The target is a YlxR family protein from Candidatus Stercoripulliclostridium, and the sequence shown may be one domain of it.

Target: MYTPERMCAVCRKRLPKEKLLRIAVNSDGVRVDFSGKLQGRGAYLCKDSACIDKCIKKRMLERILKTEVPSQIYETLQSVRNGQEKAE

Starting binder, a 65-residue minibinder: MTARELFMLVFKEQFPNKSDKEIDNMVDFDLVAQFEEKYGSSNLSFSELYNAAKEMAKYYIAEYQ

Predicted complex (target, then binder):
């Protein structure tokens, strides 16, 4: 039985979906999808701090998703990073 | 024809009862990006590109079956 994989939009590494953070885009807009169950086109990022940091610093989501991205989405990514730094 | 439009056809063939909106939601960004990188400058025929897209999408499609 295989585990579904996706490619990280930052480092291009293929990983099981559960090791990736999903960003969903649908008619309601762009959302960080912690459940993995939101409707919409998916893009994926490694949960590793390096990929998230690069995505925030370079504002990569607009290019990846080919749409405008509210700053709230980057704030959510920063909150994920802040949680990782506390655990380090 | 864009890579996303090609994947819309591939997924629609596999899920003929789903709406275009539902199909569009199934075609993830990383799949389209991988196809564009590999085949974006190719001179392949439509049938060759369709078969390549179908092969590339098979595990994405399997998640819904």
């Amino acid at each position: 039985m295989y585990t579904p994989e996706r490619m990280c939009a930052v480092c291009r590494k293929r990983l099981p979906k559960e090791k990736l953070l999903r960003i969903a885009v649908n008619s309601d807009g762009v959302r960080v999808d912690f459940s993995g169950k939101l409707q919409g086109r998916g893009a994926y990022l490694c949960k590793d701090s390096a990929c998230i940091d690069k995505c925030i610093k370079k504002r990569m989501l607009e290019r990846i998703l080919k749409t405008e991205v509210p700053s709230q989405i980057y704030e959510t990514l920063q909150s994920v990073r802040n949680g990782q730094e506390k655990a380090e | 024809m864009t890579a996303r439009e090609l994947f819309m056809l591939v997924f629609k063939e596999q899920f003929p009862n789903k709406s275009d909106k539902e199909i569009d939601n199934m075609v993830d960004f990383d799949l389209v990006a991988q196809f564009e990188e590999k085949y974006g400058s190719s001179n392949l025929s439509f049938s060759e590109l369709y078969n390549a897209a179908k092969e590339m999408a098979k595990y994405y499609i399997a998640e819904y079956q």

The structures and effects described here are computed, not measured: each effect comes from comparing interface scores from a structure prediction model.

The first candidate carries F29W. Phe29 sits on the binder's third helix, where its ring packs against the target's Val25, Arg41, Gly42, Ala43 and Leu65, while its backbone hydrogen-bonds with the backbone of Gly42. The mutation is strongly disfavored by the calculation, and the starting design remains the parent. The model gives no pose it trusts, so Trp29 has no contacts that can be read. Tryptophan is aromatic too, but larger, and may be too big for this site.

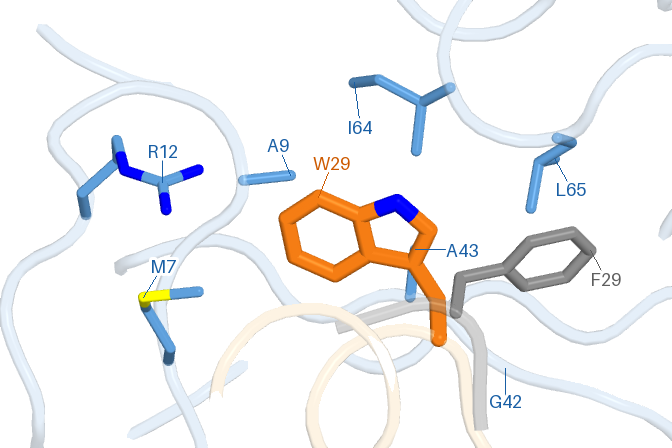
Close-up of F29W, with the old side chain in gray, the new one in orange and the target's Met7, Ala9, Arg12, Gly42, Ala43, Ile64 and Leu65 in blue. In every panel, a dashed line is a polar contact in that particular model; the text counts only contacts that most of the models share.

Next comes E63W, on the fourth helix. In the parent, Glu63 forms salt bridges with the target's Arg6 and Lys17 and also packs against its Pro4. The candidate scores far below the parent, which stays in place. No reliable pose emerges for Trp63. A likely reason is that tryptophan, being uncharged, cannot pair with the two basic residues.

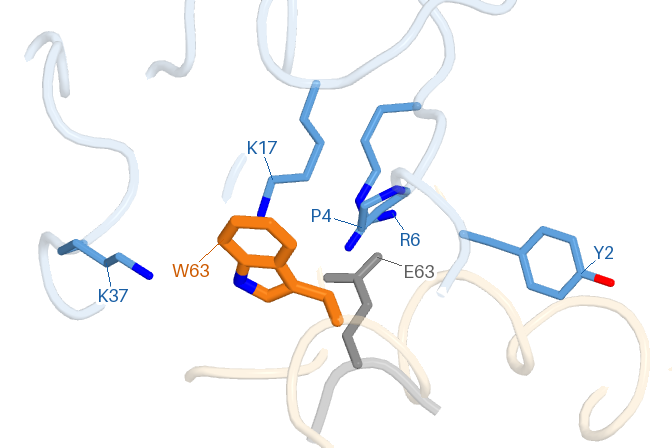
Close-up of E63W, with the target's Tyr2, Pro4, Arg6, Lys17 and Lys37.

D28I changes the loop just before the third helix. Asp28 of the parent makes a salt bridge with the target's Arg6, and its side chain hydrogen-bonds to the backbone of Gly42, against which it also packs. The calculation predicts a large loss of binding, so the parent is kept. The interface is not placed with confidence. Isoleucine has neither charge nor polar groups in its side chain, so it can probably replace neither polar contact.

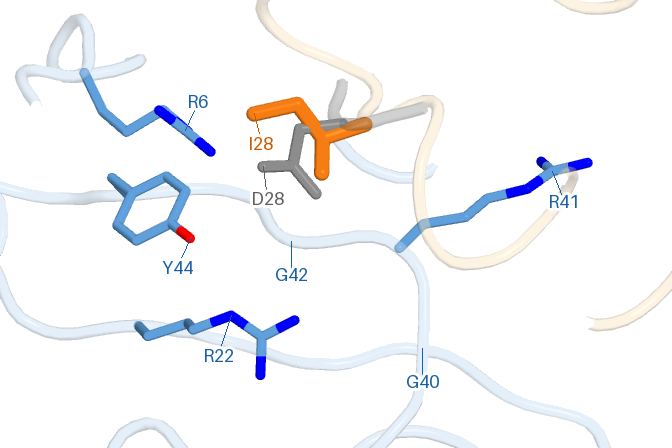
Close-up of D28I laid onto the parent's pose, with the target's Arg6, Arg22, Gly40, Arg41, Gly42 and Tyr44.

D28N tests the same loop position with a side chain of similar size that is polar but uncharged. The starting point is again Asp28, with its salt bridge to Arg6 and its hydrogen bond to the backbone of Gly42. This mutation is predicted to weaken binding, though less drastically than D28I, and the parent stands. Asn28 keeps the contacts with Gly42 and gains a hydrogen bond to the target's Tyr44, but the salt bridge with Arg6 is gone. Elsewhere, the binder's Glu36 loses its salt bridge with the target's Lys66. The missing negative charge at position 28 plausibly accounts for much of the drop.

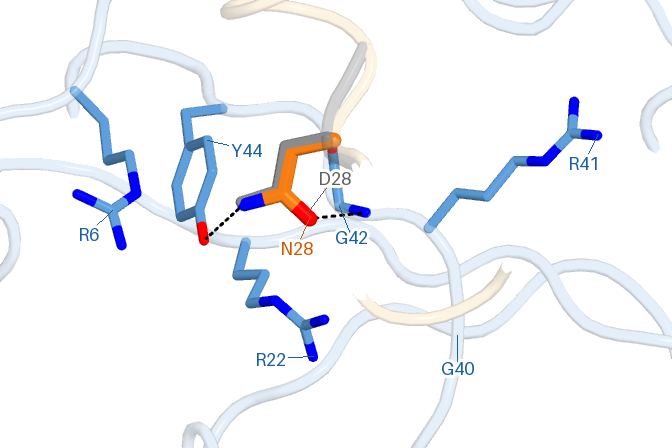
Close-up of D28N, with the target's Arg6, Arg22, Gly40, Arg41, Gly42 and Tyr44.

The next candidate has D30N, near the start of the third helix. Asp30 packs against the target's Arg6 and Met7, and its side chain hydrogen-bonds to the backbone of Met7. The mutation is heavily disfavored by the calculation, leaving the parent unchanged. The model offers no trustworthy pose for Asn30. Since asparagine is close to aspartate in size, the lost negative charge beside Arg6 is the likeliest problem.

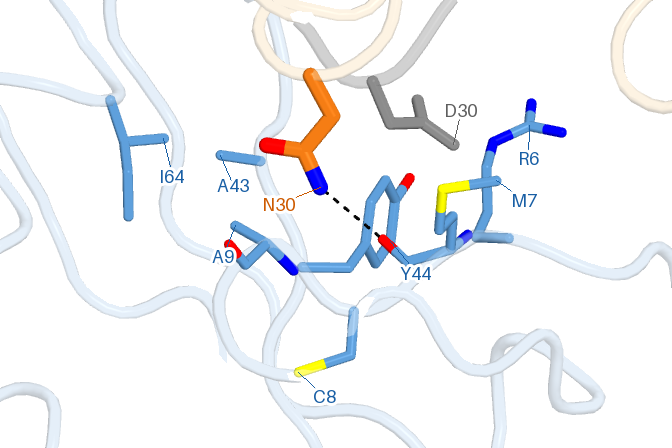
Close-up of D30N, with the target's Arg6, Met7, Cys8, Ala9, Ala43, Tyr44 and Ile64.

N25T alters the second helix, where Asn25 packs against the target's Gly40. The candidate scores far below the parent and is not carried forward. Thr25 still packs against Gly40, and no other contact is recorded as changing, so the contacts do not explain the size of the loss.

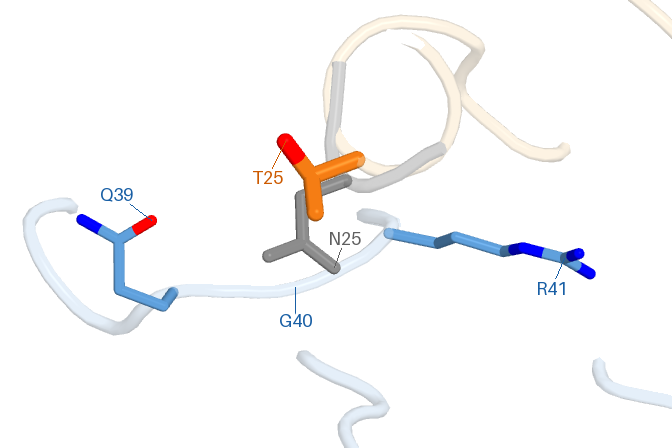
Close-up of N25T, with the target's Gln39, Gly40 and Arg41.

Y60K is on the fourth helix, where the ring of Tyr60 rests against the target's Arg6. Binding is predicted to weaken greatly, and the parent is retained. Lys60 has no confidently modelled contacts. Its positive charge would probably be unwelcome near Arg6, and the aromatic surface is lost as well.

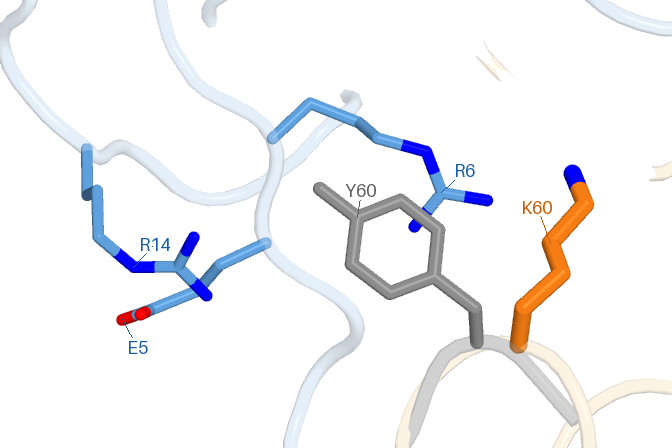
Close-up of Y60K laid onto the parent's pose, with the target's Glu5, Arg6 and Arg14.

E63I returns to the fourth-helix glutamate that pairs with the target's Arg6 and Lys17 and packs against Pro4. The calculation strongly disfavors it, and the parent does not change. Once more the predicted interface cannot be trusted. Isoleucine is smaller than the tryptophan tried here but equally uncharged, which points to the lost salt bridges rather than to bulk.

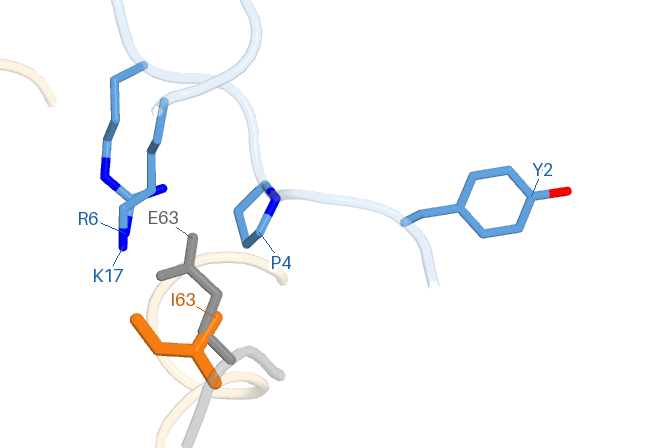
Close-up of E63I, with the target's Tyr2, Pro4, Arg6 and Lys17.

V27Q lies in the loop between the second and third helices. Val27 is at the edge of the interface, with only marginal contact to the target's Arg41. The candidate scores below the parent, a plain loss, and is set aside. The backbone of residue 27 now hydrogen-bonds to Arg41, and the binder's Asp28 both packs against and hydrogen-bonds to the target's Tyr44. In exchange, the binder's Asp24 loses its salt bridge with Arg41. That lost charge pairing may outweigh the gains.

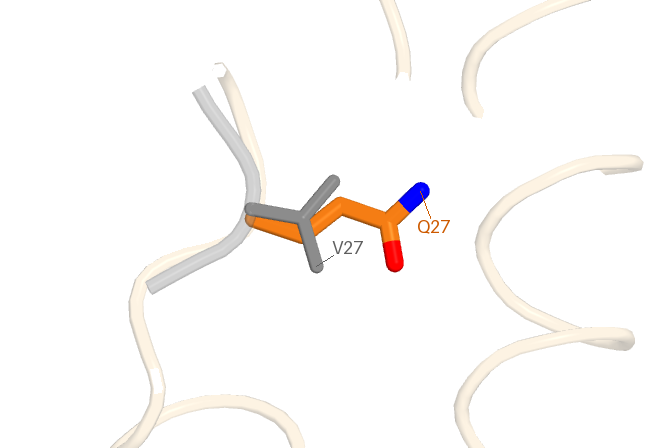
Close-up of V27Q, where no target residue is close enough to be drawn.

E37M concerns the third helix, where Glu37 forms a salt bridge with the target's Arg12. The mutation is favored by the calculation, a plain gain, and the design carrying E37M becomes the parent. Met37 packs against the target's Met7 as well as Arg12, and the binder's Asp30 now reaches Tyr44. The salt bridge between the binder's Glu36 and the target's Lys66 disappears, evidently at no net cost. Nonpolar contact with Met7 probably offers more here than the single charge pair did.

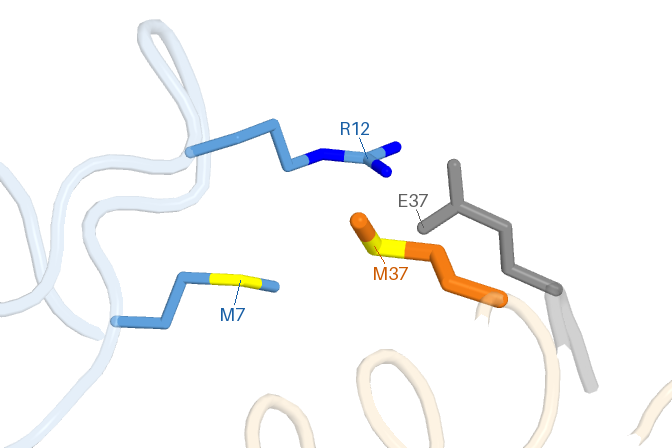
Close-up of E37M, with the target's Met7 and Arg12.

V27Y, made in this new parent, places a large aromatic side chain in the loop where Val27 only grazes the target's Arg41. It is predicted to weaken binding severely, and the parent holding E37M stays. The model settles on no dependable pose. Tyrosine's much greater size may be hard to accommodate in this loop.

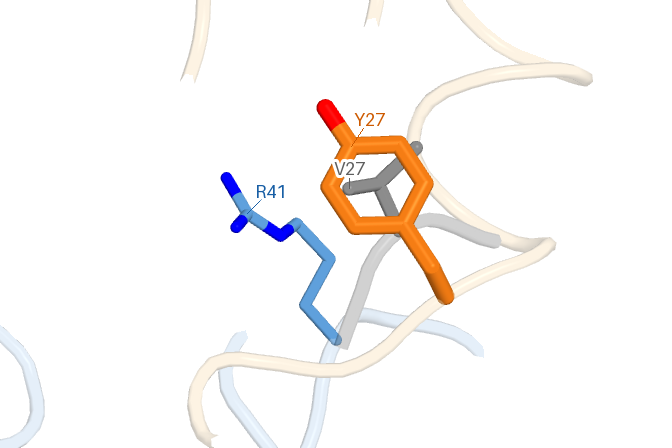
Close-up of V27Y, with the target's Arg41.

D30E lengthens an acidic side chain while keeping its charge. In the current parent, Asp30 packs against the target's Arg6, Met7 and Tyr44, and its side chain hydrogen-bonds to the backbone of Met7. The candidate scores far below the parent, which is kept. Glu30 holds all of those contacts and adds a salt bridge with Arg6 and a backbone-to-backbone hydrogen bond with Gly42. Around it, however, the binder's Arg4 no longer packs against Arg41, Asp28 loses its salt bridge with Arg6, and Phe29 loses touch with Ala43. The longer side chain probably disturbs its neighbors.

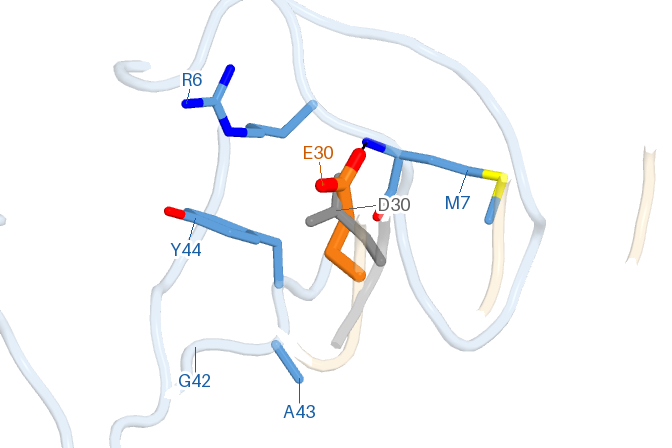
Close-up of D30E, with the target's Arg6, Met7, Gly42, Ala43 and Tyr44.

F29Y adds a hydroxyl group to the ring that packs against the target's Val25, Arg41, Gly42, Ala43 and Leu65. This candidate scores above the parent, again a plain gain, and the design with E37M and F29Y is the new parent. Tyr29 keeps every contact of Phe29, and its side chain gains a hydrogen bond to the backbone of Leu65. Only the contact between the binder's Asp30 and the target's Tyr44 is lost. The extra hydrogen bond is the likely source of the improvement.

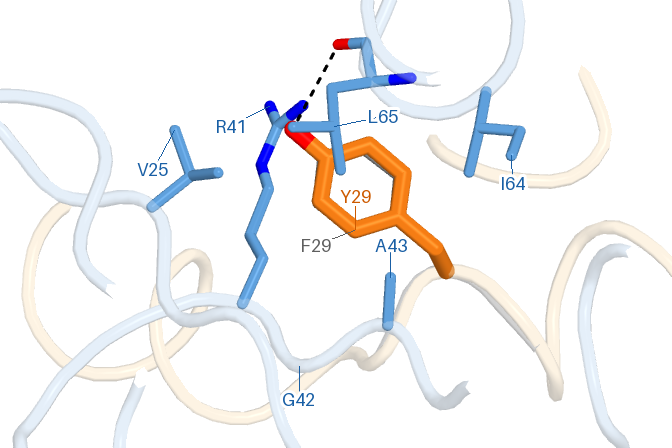
Close-up of F29Y, with the target's Val25, Arg41, Gly42, Ala43, Ile64 and Leu65.

Q34S shortens a polar side chain on the third helix. Gln34 packs against the target's Met7 and hydrogen-bonds to Arg14. The mutation is strongly disfavored by the calculation, so the parent remains. Ser34 has only slight contact with Met7 and Arg14, although the binder's Asp30 regains Tyr44. Serine is still polar but probably too small to reach what glutamine reaches.

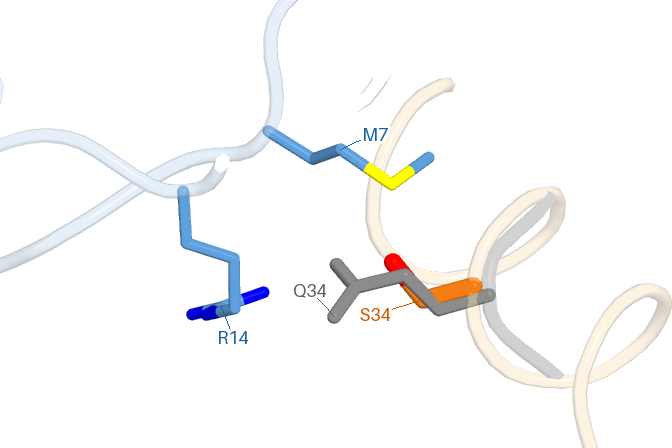
Close-up of Q34S, with the target's Met7 and Arg14.

D30M puts a longer, nonpolar side chain where Asp30 packs against the target's Arg6 and Met7 and hydrogen-bonds to the backbone of Met7. A large loss of binding is predicted, and the parent is unchanged. No pose is modelled with confidence. Methionine might suit Met7, but it brings neither the negative charge nor the hydrogen bond of aspartate.

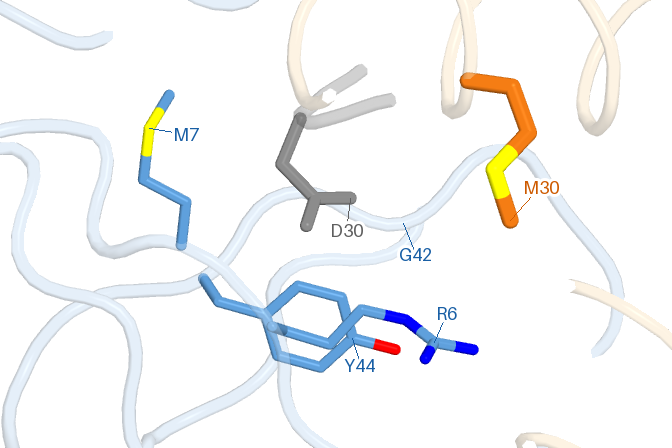
Close-up of D30M laid onto the parent's pose, with the target's Arg6, Met7, Gly42 and Tyr44.

Y29L replaces the aromatic ring with a smaller nonpolar side chain. Tyr29 packs against the target's Val25, Arg41, Gly42, Ala43 and Leu65, and its side chain hydrogen-bonds to the backbone of Leu65. The candidate scores far below the parent and is not adopted. Leu29 keeps most of the packing and the backbone pairing with Gly42, but loses Val25 and the hydrogen bond to Leu65. The binder's Arg4 also stops packing against Arg41, while Asp30 regains Tyr44. Losing both the ring and its hydroxyl is the probable cause.

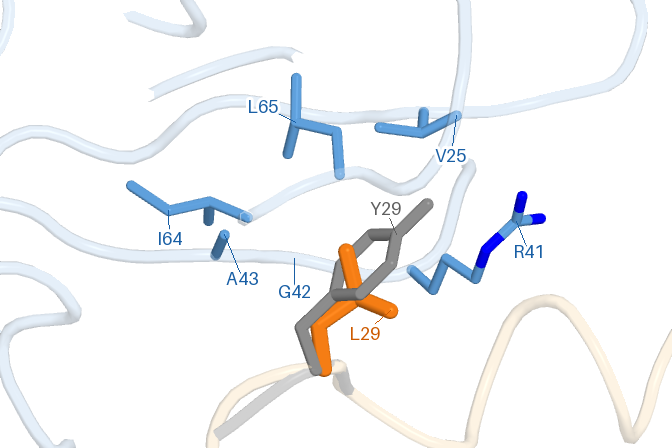
Close-up of Y29L, with the target's Val25, Arg41, Gly42, Ala43, Ile64 and Leu65.

The best design is therefore the start plus E37M + F29Y. It scores far above the starting design, and its interface is predicted with confidence.

Final binder: MTARELFMLVFKEQFPNKSDKEIDNMVDYDLVAQFEMKYGSSNLSFSELYNAAKEMAKYYIAEYQ

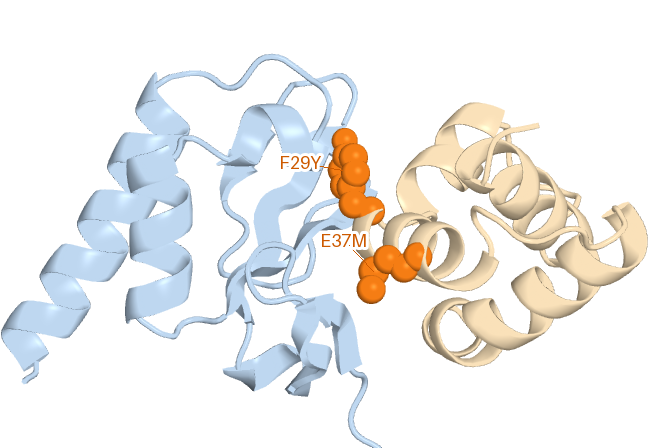
The whole final complex, with the target in pale blue, the binder in pale orange and the side chains that differ from the start as orange spheres.

The predictions favor a binder that answers this target's basic surface with well-placed acids. Position 28 wants aspartate: asparagine keeps the Gly42 contacts but still loses ground, and isoleucine does much worse. Position 30 also wants aspartate, since neither neutral replacement is tolerated and even glutamate, with the same charge, costs a great deal. Position 63 wants glutamate facing Arg6 and Lys17, not a large or small nonpolar side chain.

Between these acids, position 29 calls for an aromatic side chain of the right size, with tyrosine ahead of phenylalanine and both tryptophan and leucine far behind. Position 37 favors methionine over glutamate, so an acid is not the best choice beside every arginine; nonpolar contact with Met7 can be worth more. Position 34 favors glutamine, long enough to reach Met7 and Arg14, over serine. Position 60 favors tyrosine over lysine, which would add positive charge near Arg6.

Two positions call for caution because the reasons are less clear. Valine at 27 touches little, yet glutamine and tyrosine both score lower, and asparagine at 25 outscores threonine without a visible cause. Asp24 pairs with Arg41 in the final model, but no mutation tests it directly. What to avoid, then, is removing the acids at 28, 30 or 63, lengthening the one at 30, or assuming that a residue with few contacts can be changed freely.